Antibody substitutions at the surface of a helix-turn-helix domain

A lysine projects from one helix of the target, a positive charge in a site rich in glutamates. The target is an HTH cro/C1-type domain-containing protein from Bacteroidota, possibly a single domain of it, and the binder is an antibody Fv. All structures and binding effects here come from computation, not experiment.

Target sequence: MKGRDQQYLKAFGKHLDELIKAKGMTPEEVAAIGNLETKQIYRVKNGEHSPTLATIISIAEGLHVHPKELFDFNFEAFK

Starting Fv: VH: EVQLQQSGAELVRAGSSVKMSCKASGYTFTDYYMNWVKQRPGQGLEWIGYIFPKVDVAKYNEKFKGKTTLTVDKSSSTAYMQLRSLTSEDSAVYFCARQNQGDEDDGVDYWGQGTTLTVSS VL: DIQMTQTTSSLSASLGDRVTISCRASQDIDKFLNWYQQKPDGTVSLLIYYASKLFSGVPSRFSGSGSGTDYSLTISNLEQEDIATYFCQQIEDSPYTFGGGTKLEIK

In silico complex, binder last:
């Protein structure tokens, strides 16, 4: 059974995947532009990895969004 | 059928530049990273870098950053590598190689036949 | 940079043998490890990706294993066509470094 941390990582990853699609991009494009390895995008998108702050900034750069947009989703455990 | 056809052998003088090509066919060129790899005679393989044609972004091994420039021509599905300020250390076989895309499925799966570069003094 | 070490530079074996080639990384590479075969004519082919996944069209006598820093390639029932040099490569973090290679010869 996954704890709250795992549930949040999956919600974050789902939101990231939705943002990438909304921007009309692929994980590979976000990685290339953000100077990340493609596997970092897949691991975060799939909720398998807790990204560092530096990785979050790089993802935001790849998507051309303010980093706060990566957190702009509802998570039931906070309310 | 995925194929990577590399340009022919080069014999060049030290101090000059050379540009070699890698023509891709049998797949969507812009969807895959193109890697370049150096192999000196009787030695191992050394990663130079890759370029992603879709967004025209390259990533280099720091060792090669001042030596090499990676470019693409999307209309001809061709990747290029330019080497500058050639020395005898640049004499090697150079491979282009496609990197598969996706989660855990990112092997460098198809390789060109290699281009031999000989740098003479 | 992540260093990849193939301690055995040359290996001799007989037809039908089972051989194992080792590859060690200087840090955890989380199975982001590929194996390549280079034939005497210089042709390079992918054998194994993600430490243990067999690339399409590669004979099942090839297998890969390992995790963390220690990885291996096993060739069962060695055949004449397996005369080649075998390289590992990590793709966990750039630069995507290769091992020094292991040359396989048939006695």
């Amino acid at each position: 059974m996954k704890g709250r941390d795992q549930q949040y990582l999956k919600a974050f990853g789902k939101h990231l995947d939705e943002l990438i699609k909304a921007k009309g991009m692929t994980p590979e494009e976000v990685a290339a532009i953000g100077n990340l390895e493609t596997k970092q995008i897949y691991r975060v998108k799939n909720g398998e990895h807790s990204p560092t702050l530096a990785t979050i900034i790089s993802i935001a750069e790849g998507l051309h969004v303010h980093p706060k947009e990566l957190f702009d989703f509802n998570f039931e455990a906070f309310k | 059928e995925v194929q990577l056809q590399q340009s022919g052998a080069e014999l060049v003088r030290a101090g000059s530049s050379v540009k070699m090509s890698c023509k891709a066919s049998g797949y969507t060129f812009t969807d895959y990273y193109m890697n370049w790899v150096k192999q000196r005679p009787g030695q191992g393989l050394e990663w130079i870098g890759y370029i992603f044609p879709k967004v025209d972004v390259a990533k280099y091994n720091e060792k090669f950053k001042g030596k090499t420039t990676l470019t693409v021509d999307k209309s001809s599905s061709t990747a290029y590598m330019q080497l500058r300020s050639l020395t005898s250390e640049d004499s090697a076989v150079y491979f282009c190689a496609r990197q598969n895309q996706g989660d855990e499925d990112d092997g460098v799966d198809y390789w060109g036949q290699g281009t031999t570069l000989t740098v003479s003094s | 940079d992540i260093q990849m070490t193939q301690t055995t530079s040359s290996l001799s074996a007989s037809l039908g043998d089972r051989v194992t080639i080792s590859c060690r990384a200087s840090q955890d590479i989380d199975k982001f490890l590929n194996w390549y075969q280079q034939k005497p004519d210089g042709t390079v082919s992918l054998l194994i990706y993600y430490a243990s996944k067999l690339f399409s069209g590669v004979p099942s006598r090839f297998s890969g294993s390992g995790s963390g820093t220690d990885y291996s390639l096993t060739i069962s029932n060695l055949e004449q066509e397996d005369i080649a040099t075998y390289f590992c490569q990590q793709i966990e973090d750039s630069p995507y470094t290769f091992g020094g290679g292991t040359k396989l010869e048939i006695k």

Binder residues carry H: or L: for the heavy or light chain, and target residues have no prefix. Numbering runs sequentially along each chain, not by an antibody scheme. The template is the best design so far, initially the starting Fv. In that design, the light chain meets Glu37 and Lys39, CDR-H2 lies along Glu28, Glu29, Ala32 and Ile33, and CDR-H3 reaches Glu28, Tyr42 and Asn46.

What does H:Y33E do in CDR-H1?

Result: It is predicted to impair binding. H:Tyr33 hydrogen-bonds to Thr38 and the backbone of Glu28, whereas the variant cannot be placed reliably on the target. A new negative charge near Glu28 is a plausible cause.

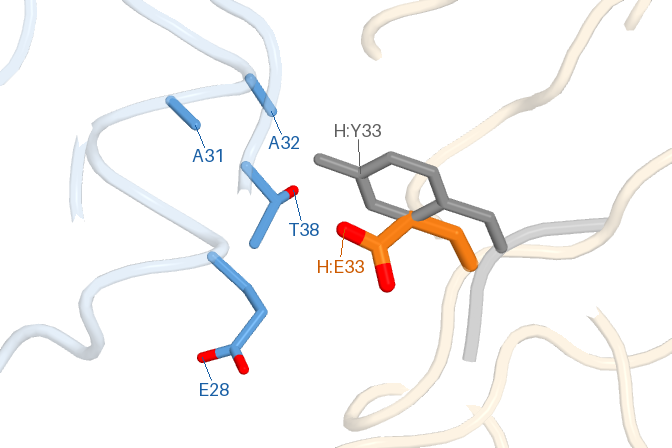
H:Y33E near Glu28, Ala31, Ala32 and Thr38, with the old side chain gray, the new one orange and target residues blue. Throughout, dashed lines are the polar contacts of just the one model drawn; the text follows the consensus of the predictions, so the two can differ.

How does L:Y50F in CDR-L2 compare?

Result: Predicted binding is essentially unchanged, and the template stays. Neither ring keeps a contact with the target, so the hydroxyl appears dispensable. A close approach of like charges, H:Asp103 and Glu48, disappears without evident benefit.

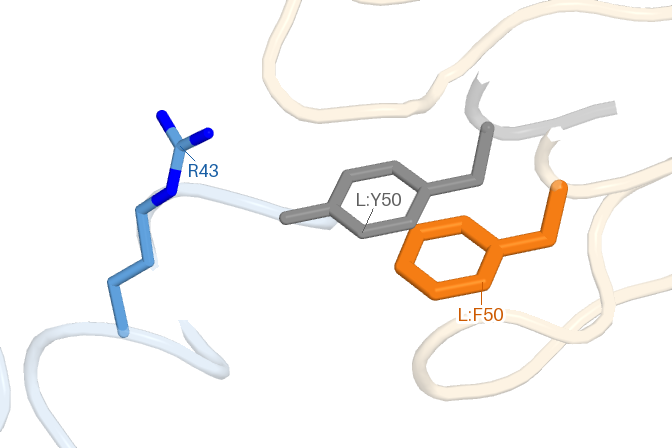
L:Y50F with target Arg43.

What happens when H:Y33N is paired with H:Q101E in CDR-H3?

Result: This variant scores below the template. It replaces both the hydrogen-bonding tyrosine and a glutamine resting against Glu28, and its own pose is uncertain. H:Glu101 might repel Glu28, but the pair does not separate the two effects.

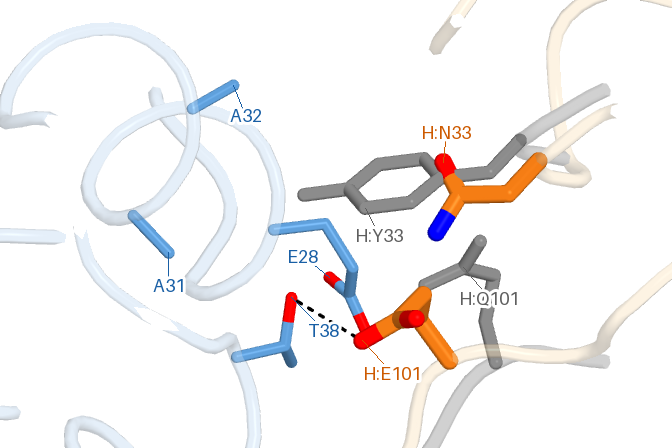
H:Q101E and H:Y33N with Glu28, Ala31, Ala32 and Thr38.

What follows from adding a hydroxyl in CDR-L1 with L:F32Y?

Result: The variant scores about level with the template and is not kept. Either ring lies against Lys39, consistent with the way aromatic faces accommodate the hydrocarbon stretch of a lysine.

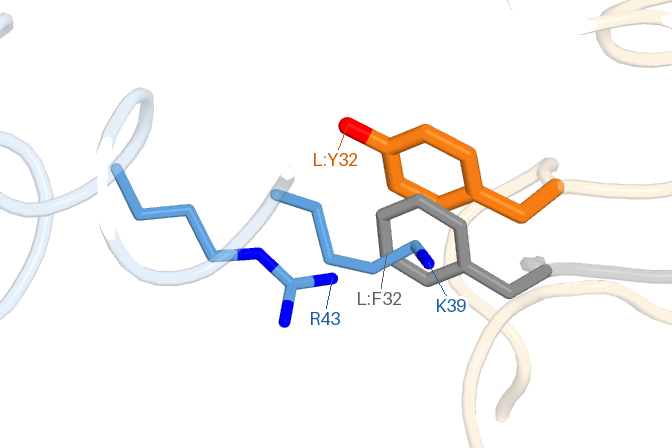
L:F32Y with Lys39 and Arg43.

How does H:D103T in CDR-H3 fare?

Result: Predicted binding is reduced. H:Asp103 sits against Tyr42 and hydrogen-bonds to Asn46, although it is also near the like-charged Glu48. The threonine variant has no dependable pose. The carboxylate's value as a hydrogen-bond acceptor may outweigh that repulsion.

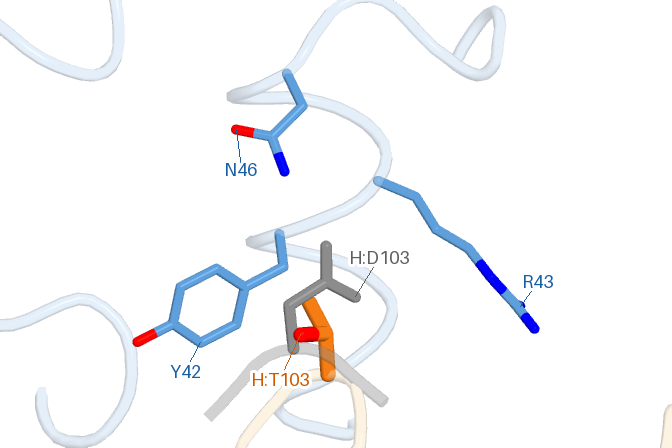
H:D103T with Tyr42, Arg43 and Asn46.

What about H:K54W in CDR-H2 together with L:D93S in CDR-L3?

Result: The variant is less likely to bind, by the model. In the template, H:Lys54 touches Glu29 and L:Asp93 lies near the similarly charged Glu37. The new contacts cannot be assigned with confidence. Tryptophan may be too bulky here, but either substitution could be responsible.

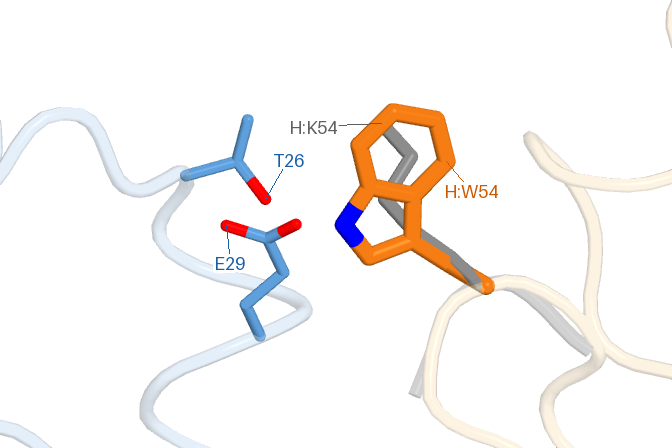
H:K54W with Thr26 and Glu29, the variant overlaid on the template's pose.

What is the effect of H:D31P in CDR-H1?

Result: It is predicted to improve binding, and the variant becomes the template. Neither residue holds a target contact. Elsewhere, H:Asp106 gains a salt bridge to Lys39 and L:Ser94 gains a hydrogen bond to Glu37, while L:Glu92 loses its backbone hydrogen bond to Lys39. Proline restricts the backbone and here removes a negative charge, so the benefit is probably indirect.

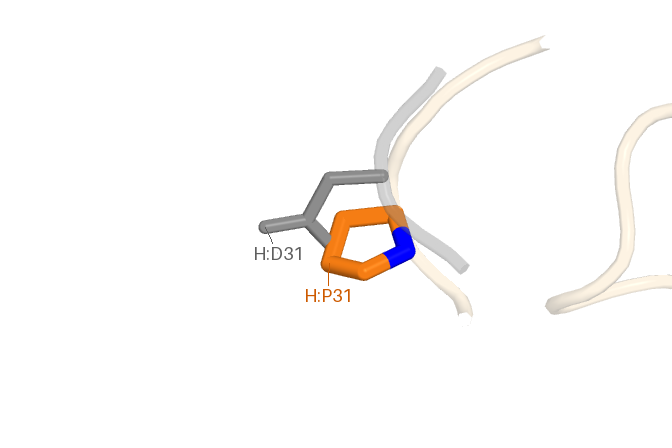
H:D31P, with no target residue near enough to draw.

How do H:Q101N and H:D103T behave together?

Result: The variant scores far below the template. It alters the residues that meet Glu28, Tyr42 and Asn46, and no trustworthy pose emerges. H:D103T is unfavorable alone in the starting Fv. Shortening H:Gln101 may add to the cost, though the template also differs.

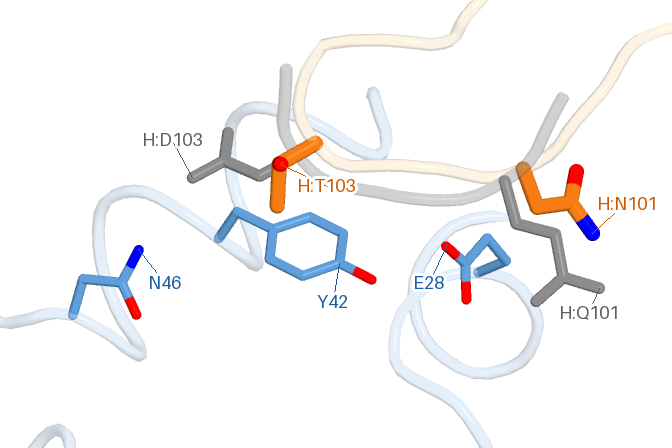
H:D103T and H:Q101N with Glu28, Tyr42 and Asn46.

What does L:E92D, a shorter acid in CDR-L3, do?

Result: The variant is predicted to bind more weakly. In this template, L:Glu92 forms a salt bridge with Arg43. Aspartate instead makes a salt bridge and a backbone hydrogen bond with Lys39, which loses its bonds to H:Asp106 and the L:Ile91 backbone. Side-chain length seems to decide which positive partner the acid takes.

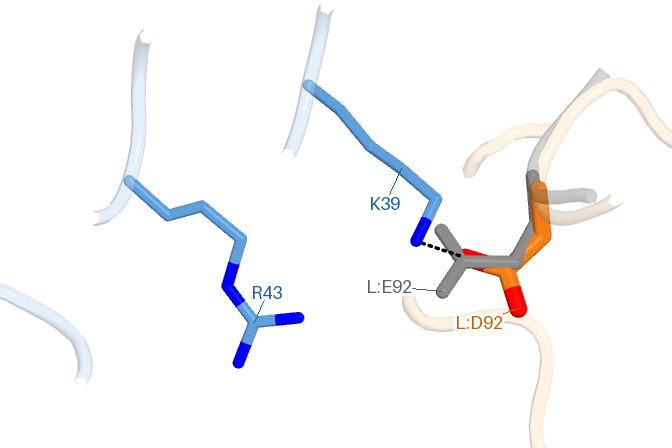
L:E92D with Lys39 and Arg43.

What if H:K54G removes a side chain altogether?

Result: Predicted binding is about the same, so the template is retained. The lysine's packing and salt bridge with Glu29 vanish, as do the H:Tyr33 bond to Thr38 and the H:Val57 contact with Ala32. The contacts do not explain this tolerance, although exposed salt bridges often contribute little.

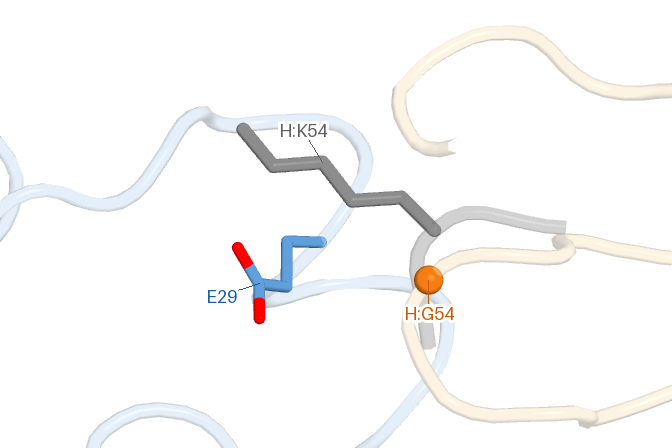
H:K54G with Glu29.

How does H:G102D in CDR-H3 combine with L:F32V?

Result: The pair is predicted to impair binding. The H:Gly102 backbone hydrogen-bonds to Glu28 and L:Phe32 leans on Lys39, but the variant's placement is unresolved. An acid beside Glu28, the loss of the ring, or both could account for the decline.

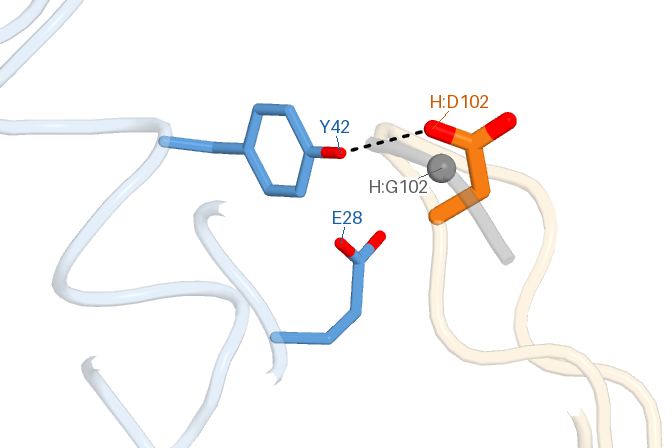
H:G102D with Glu28 and Tyr42.

What comes of H:D106T in CDR-H3?

Result: It scores below the template. Threonine gives up the salt bridge to Lys39 and finds no lasting replacement. The hydrogen bonds from H:Gly102 to Glu28 and from H:Asp103 to Asn46 also go, suggesting that the bridge helps position the whole loop.

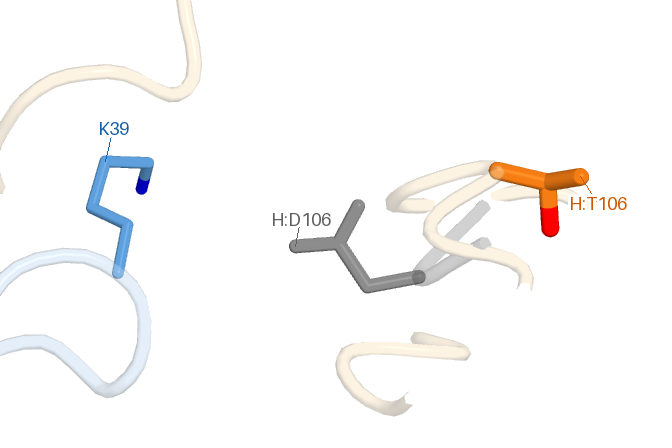
H:D106T with Lys39.

What do H:V57I in CDR-H2 and H:V108I in CDR-H3 do together?

Result: Predicted binding is improved, and both enter the template. H:Val57 touches only Ala32, while isoleucine reaches Ile33 as well. Nearby, H:Val55 loses contact with Glu29. Position H:108 makes no consistent contact before or after. Fuller coverage of the nonpolar patch is a reasonable explanation, but neither substitution is tested alone.

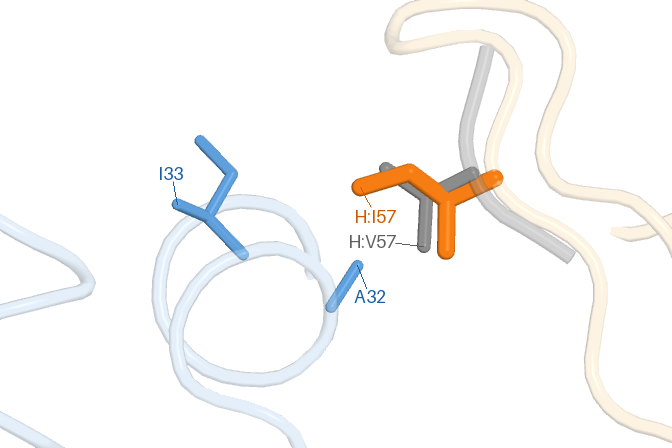
H:V57I with Ala32 and Ile33.

How does the charge reversal H:E104K in CDR-H3 turn out?

Result: The variant is predicted to bind more tightly and becomes the template. The glutamate has no stable target contact, and the lysine only grazes Glu48. L:Tyr96 also gains packing against Glu37. With so little direct contact, a better charge match to this acidic site may be the reason.

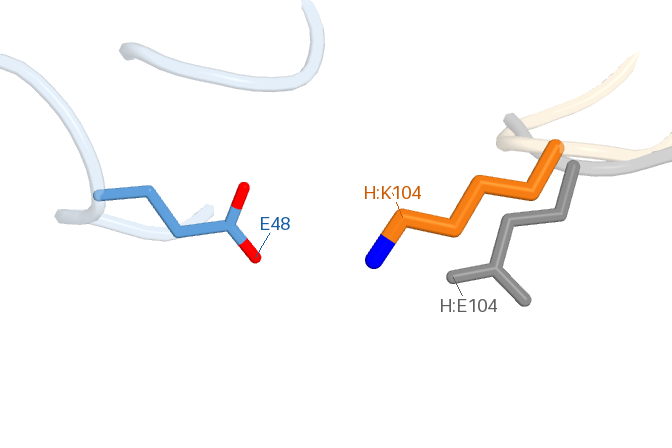
H:E104K with Glu48.

What happens with a nonpolar side chain, as in H:D103M?

Result: Predicted binding is greatly reduced. Methionine keeps the Tyr42 contact and adds one with Lys39, and H:Val55 touches Glu29 again, but the hydrogen bond to Asn46 is gone. Taken with the threonine variants, this suggests that aspartate's polar interaction matters more than extra packing.

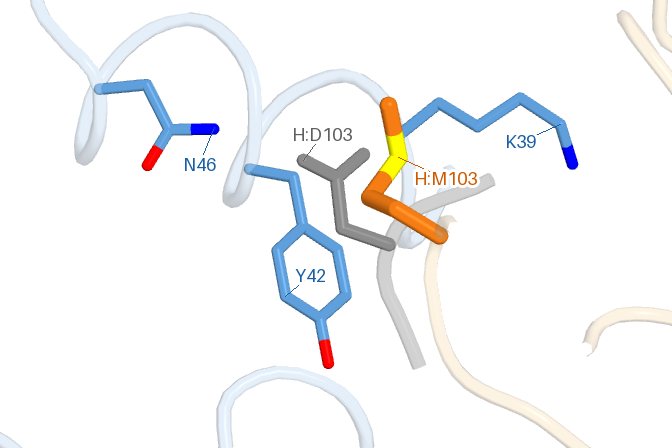
H:D103M with Lys39, Tyr42 and Asn46.

How does H:Y33N fare alongside L:I29V in CDR-L1?

Result: The variant scores about the same as the template and is not adopted. Asparagine loses the tyrosine's bond to Thr38, L:Ser94 loses a hydrogen bond to Glu37, and position L:29 has no regular target contact in either form. The tyrosine thus seems replaceable in this template. That hints that added acid hurts the earlier H:33 variants, though their backgrounds differ.

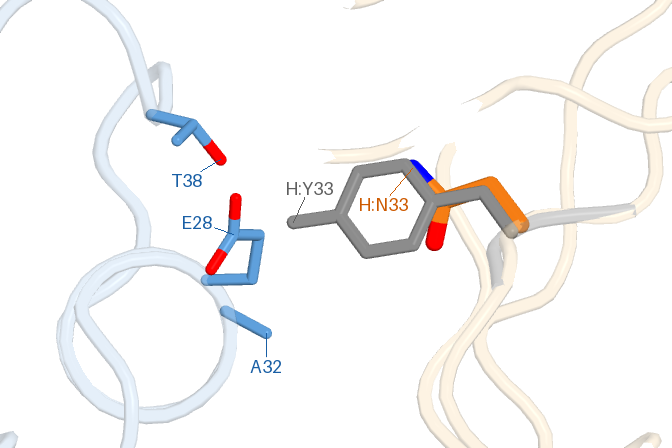
H:Y33N with Glu28, Ala32 and Thr38.

What is the outcome of L:F32L with L:S94K in CDR-L3?

Result: By the model, this variant is much less likely to bind. Leucine still touches Lys39. L:Lys94 keeps the backbone bond to Glu37 and replaces serine's side-chain hydrogen bond with packing and a salt bridge. However, H:Lys59 gives up its own bridge to Glu37 for contacts with Asn35, and H:Gln101 and H:Gly102 lose Glu28, while H:Val55 regains Glu29. The two lysines may compete for one carboxylate, though the leucine could also contribute.

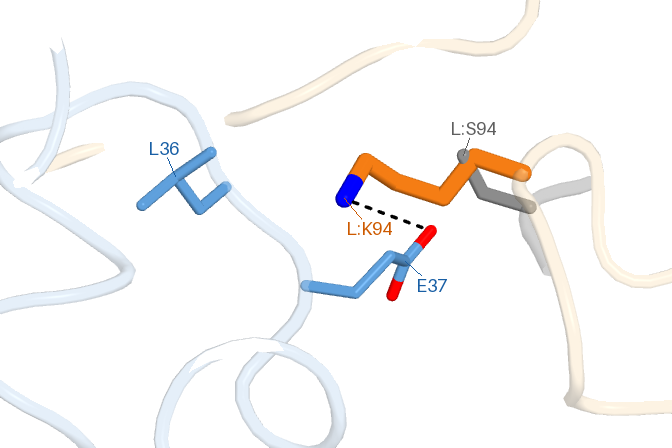
L:S94K with Leu36 and Glu37.

The best design overall carries H:D31P, H:V57I, H:E104K and H:V108I, with the light chain unchanged. It scores far above the starting Fv, and its interface is predicted with moderate confidence.

Final Fv: VH: EVQLQQSGAELVRAGSSVKMSCKASGYTFTPYYMNWVKQRPGQGLEWIGYIFPKVDIAKYNEKFKGKTTLTVDKSSSTAYMQLRSLTSEDSAVYFCARQNQGDKDDGIDYWGQGTTLTVSS VL: DIQMTQTTSSLSASLGDRVTISCRASQDIDKFLNWYQQKPDGTVSLLIYYASKLFSGVPSRFSGSGSGTDYSLTISNLEQEDIATYFCQQIEDSPYTFGGGTKLEIK

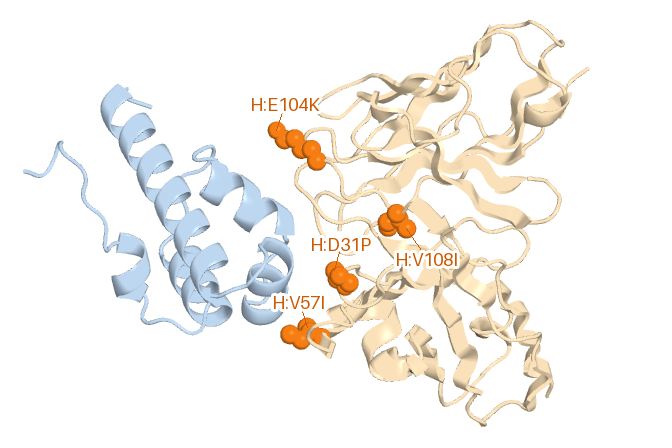
The final complex, with the target pale blue, the binder pale orange and side chains that differ from the start as orange spheres.

The predictions favor a binder that gives the target's polar residues partners of suitable length and charge. Lys39 takes an aspartate at H:106, an aromatic ring at L:32 and the backbone of L:Ile91. Arg43 pairs with L:Asp30 and with L:Glu92, where glutamate is preferred to aspartate. Tyr42 and Asn46 are best served by aspartate at H:103, among the residues tried. Glu37 is held by H:Lys59, L:Tyr96 and the small L:Ser94.

Along the helix from Glu28 to Ile33, the favored design supplies nonpolar packing from H:Phe52, H:Val55 and H:Ile57, with neutral H:Gln101 and H:Gly102 beside Glu28. At the margins, the predictions prefer proline at H:31 and lysine at H:104 to the original acids, while the side chains of H:Tyr33 and H:Lys54 appear less essential than their contacts suggest. They argue against replacing H:Asp103 or H:Asp106 and against shortening L:Glu92. More tentatively, since the evidence comes mostly from paired substitutions, they also disfavor new acids near Glu28 and a second lysine at Glu37.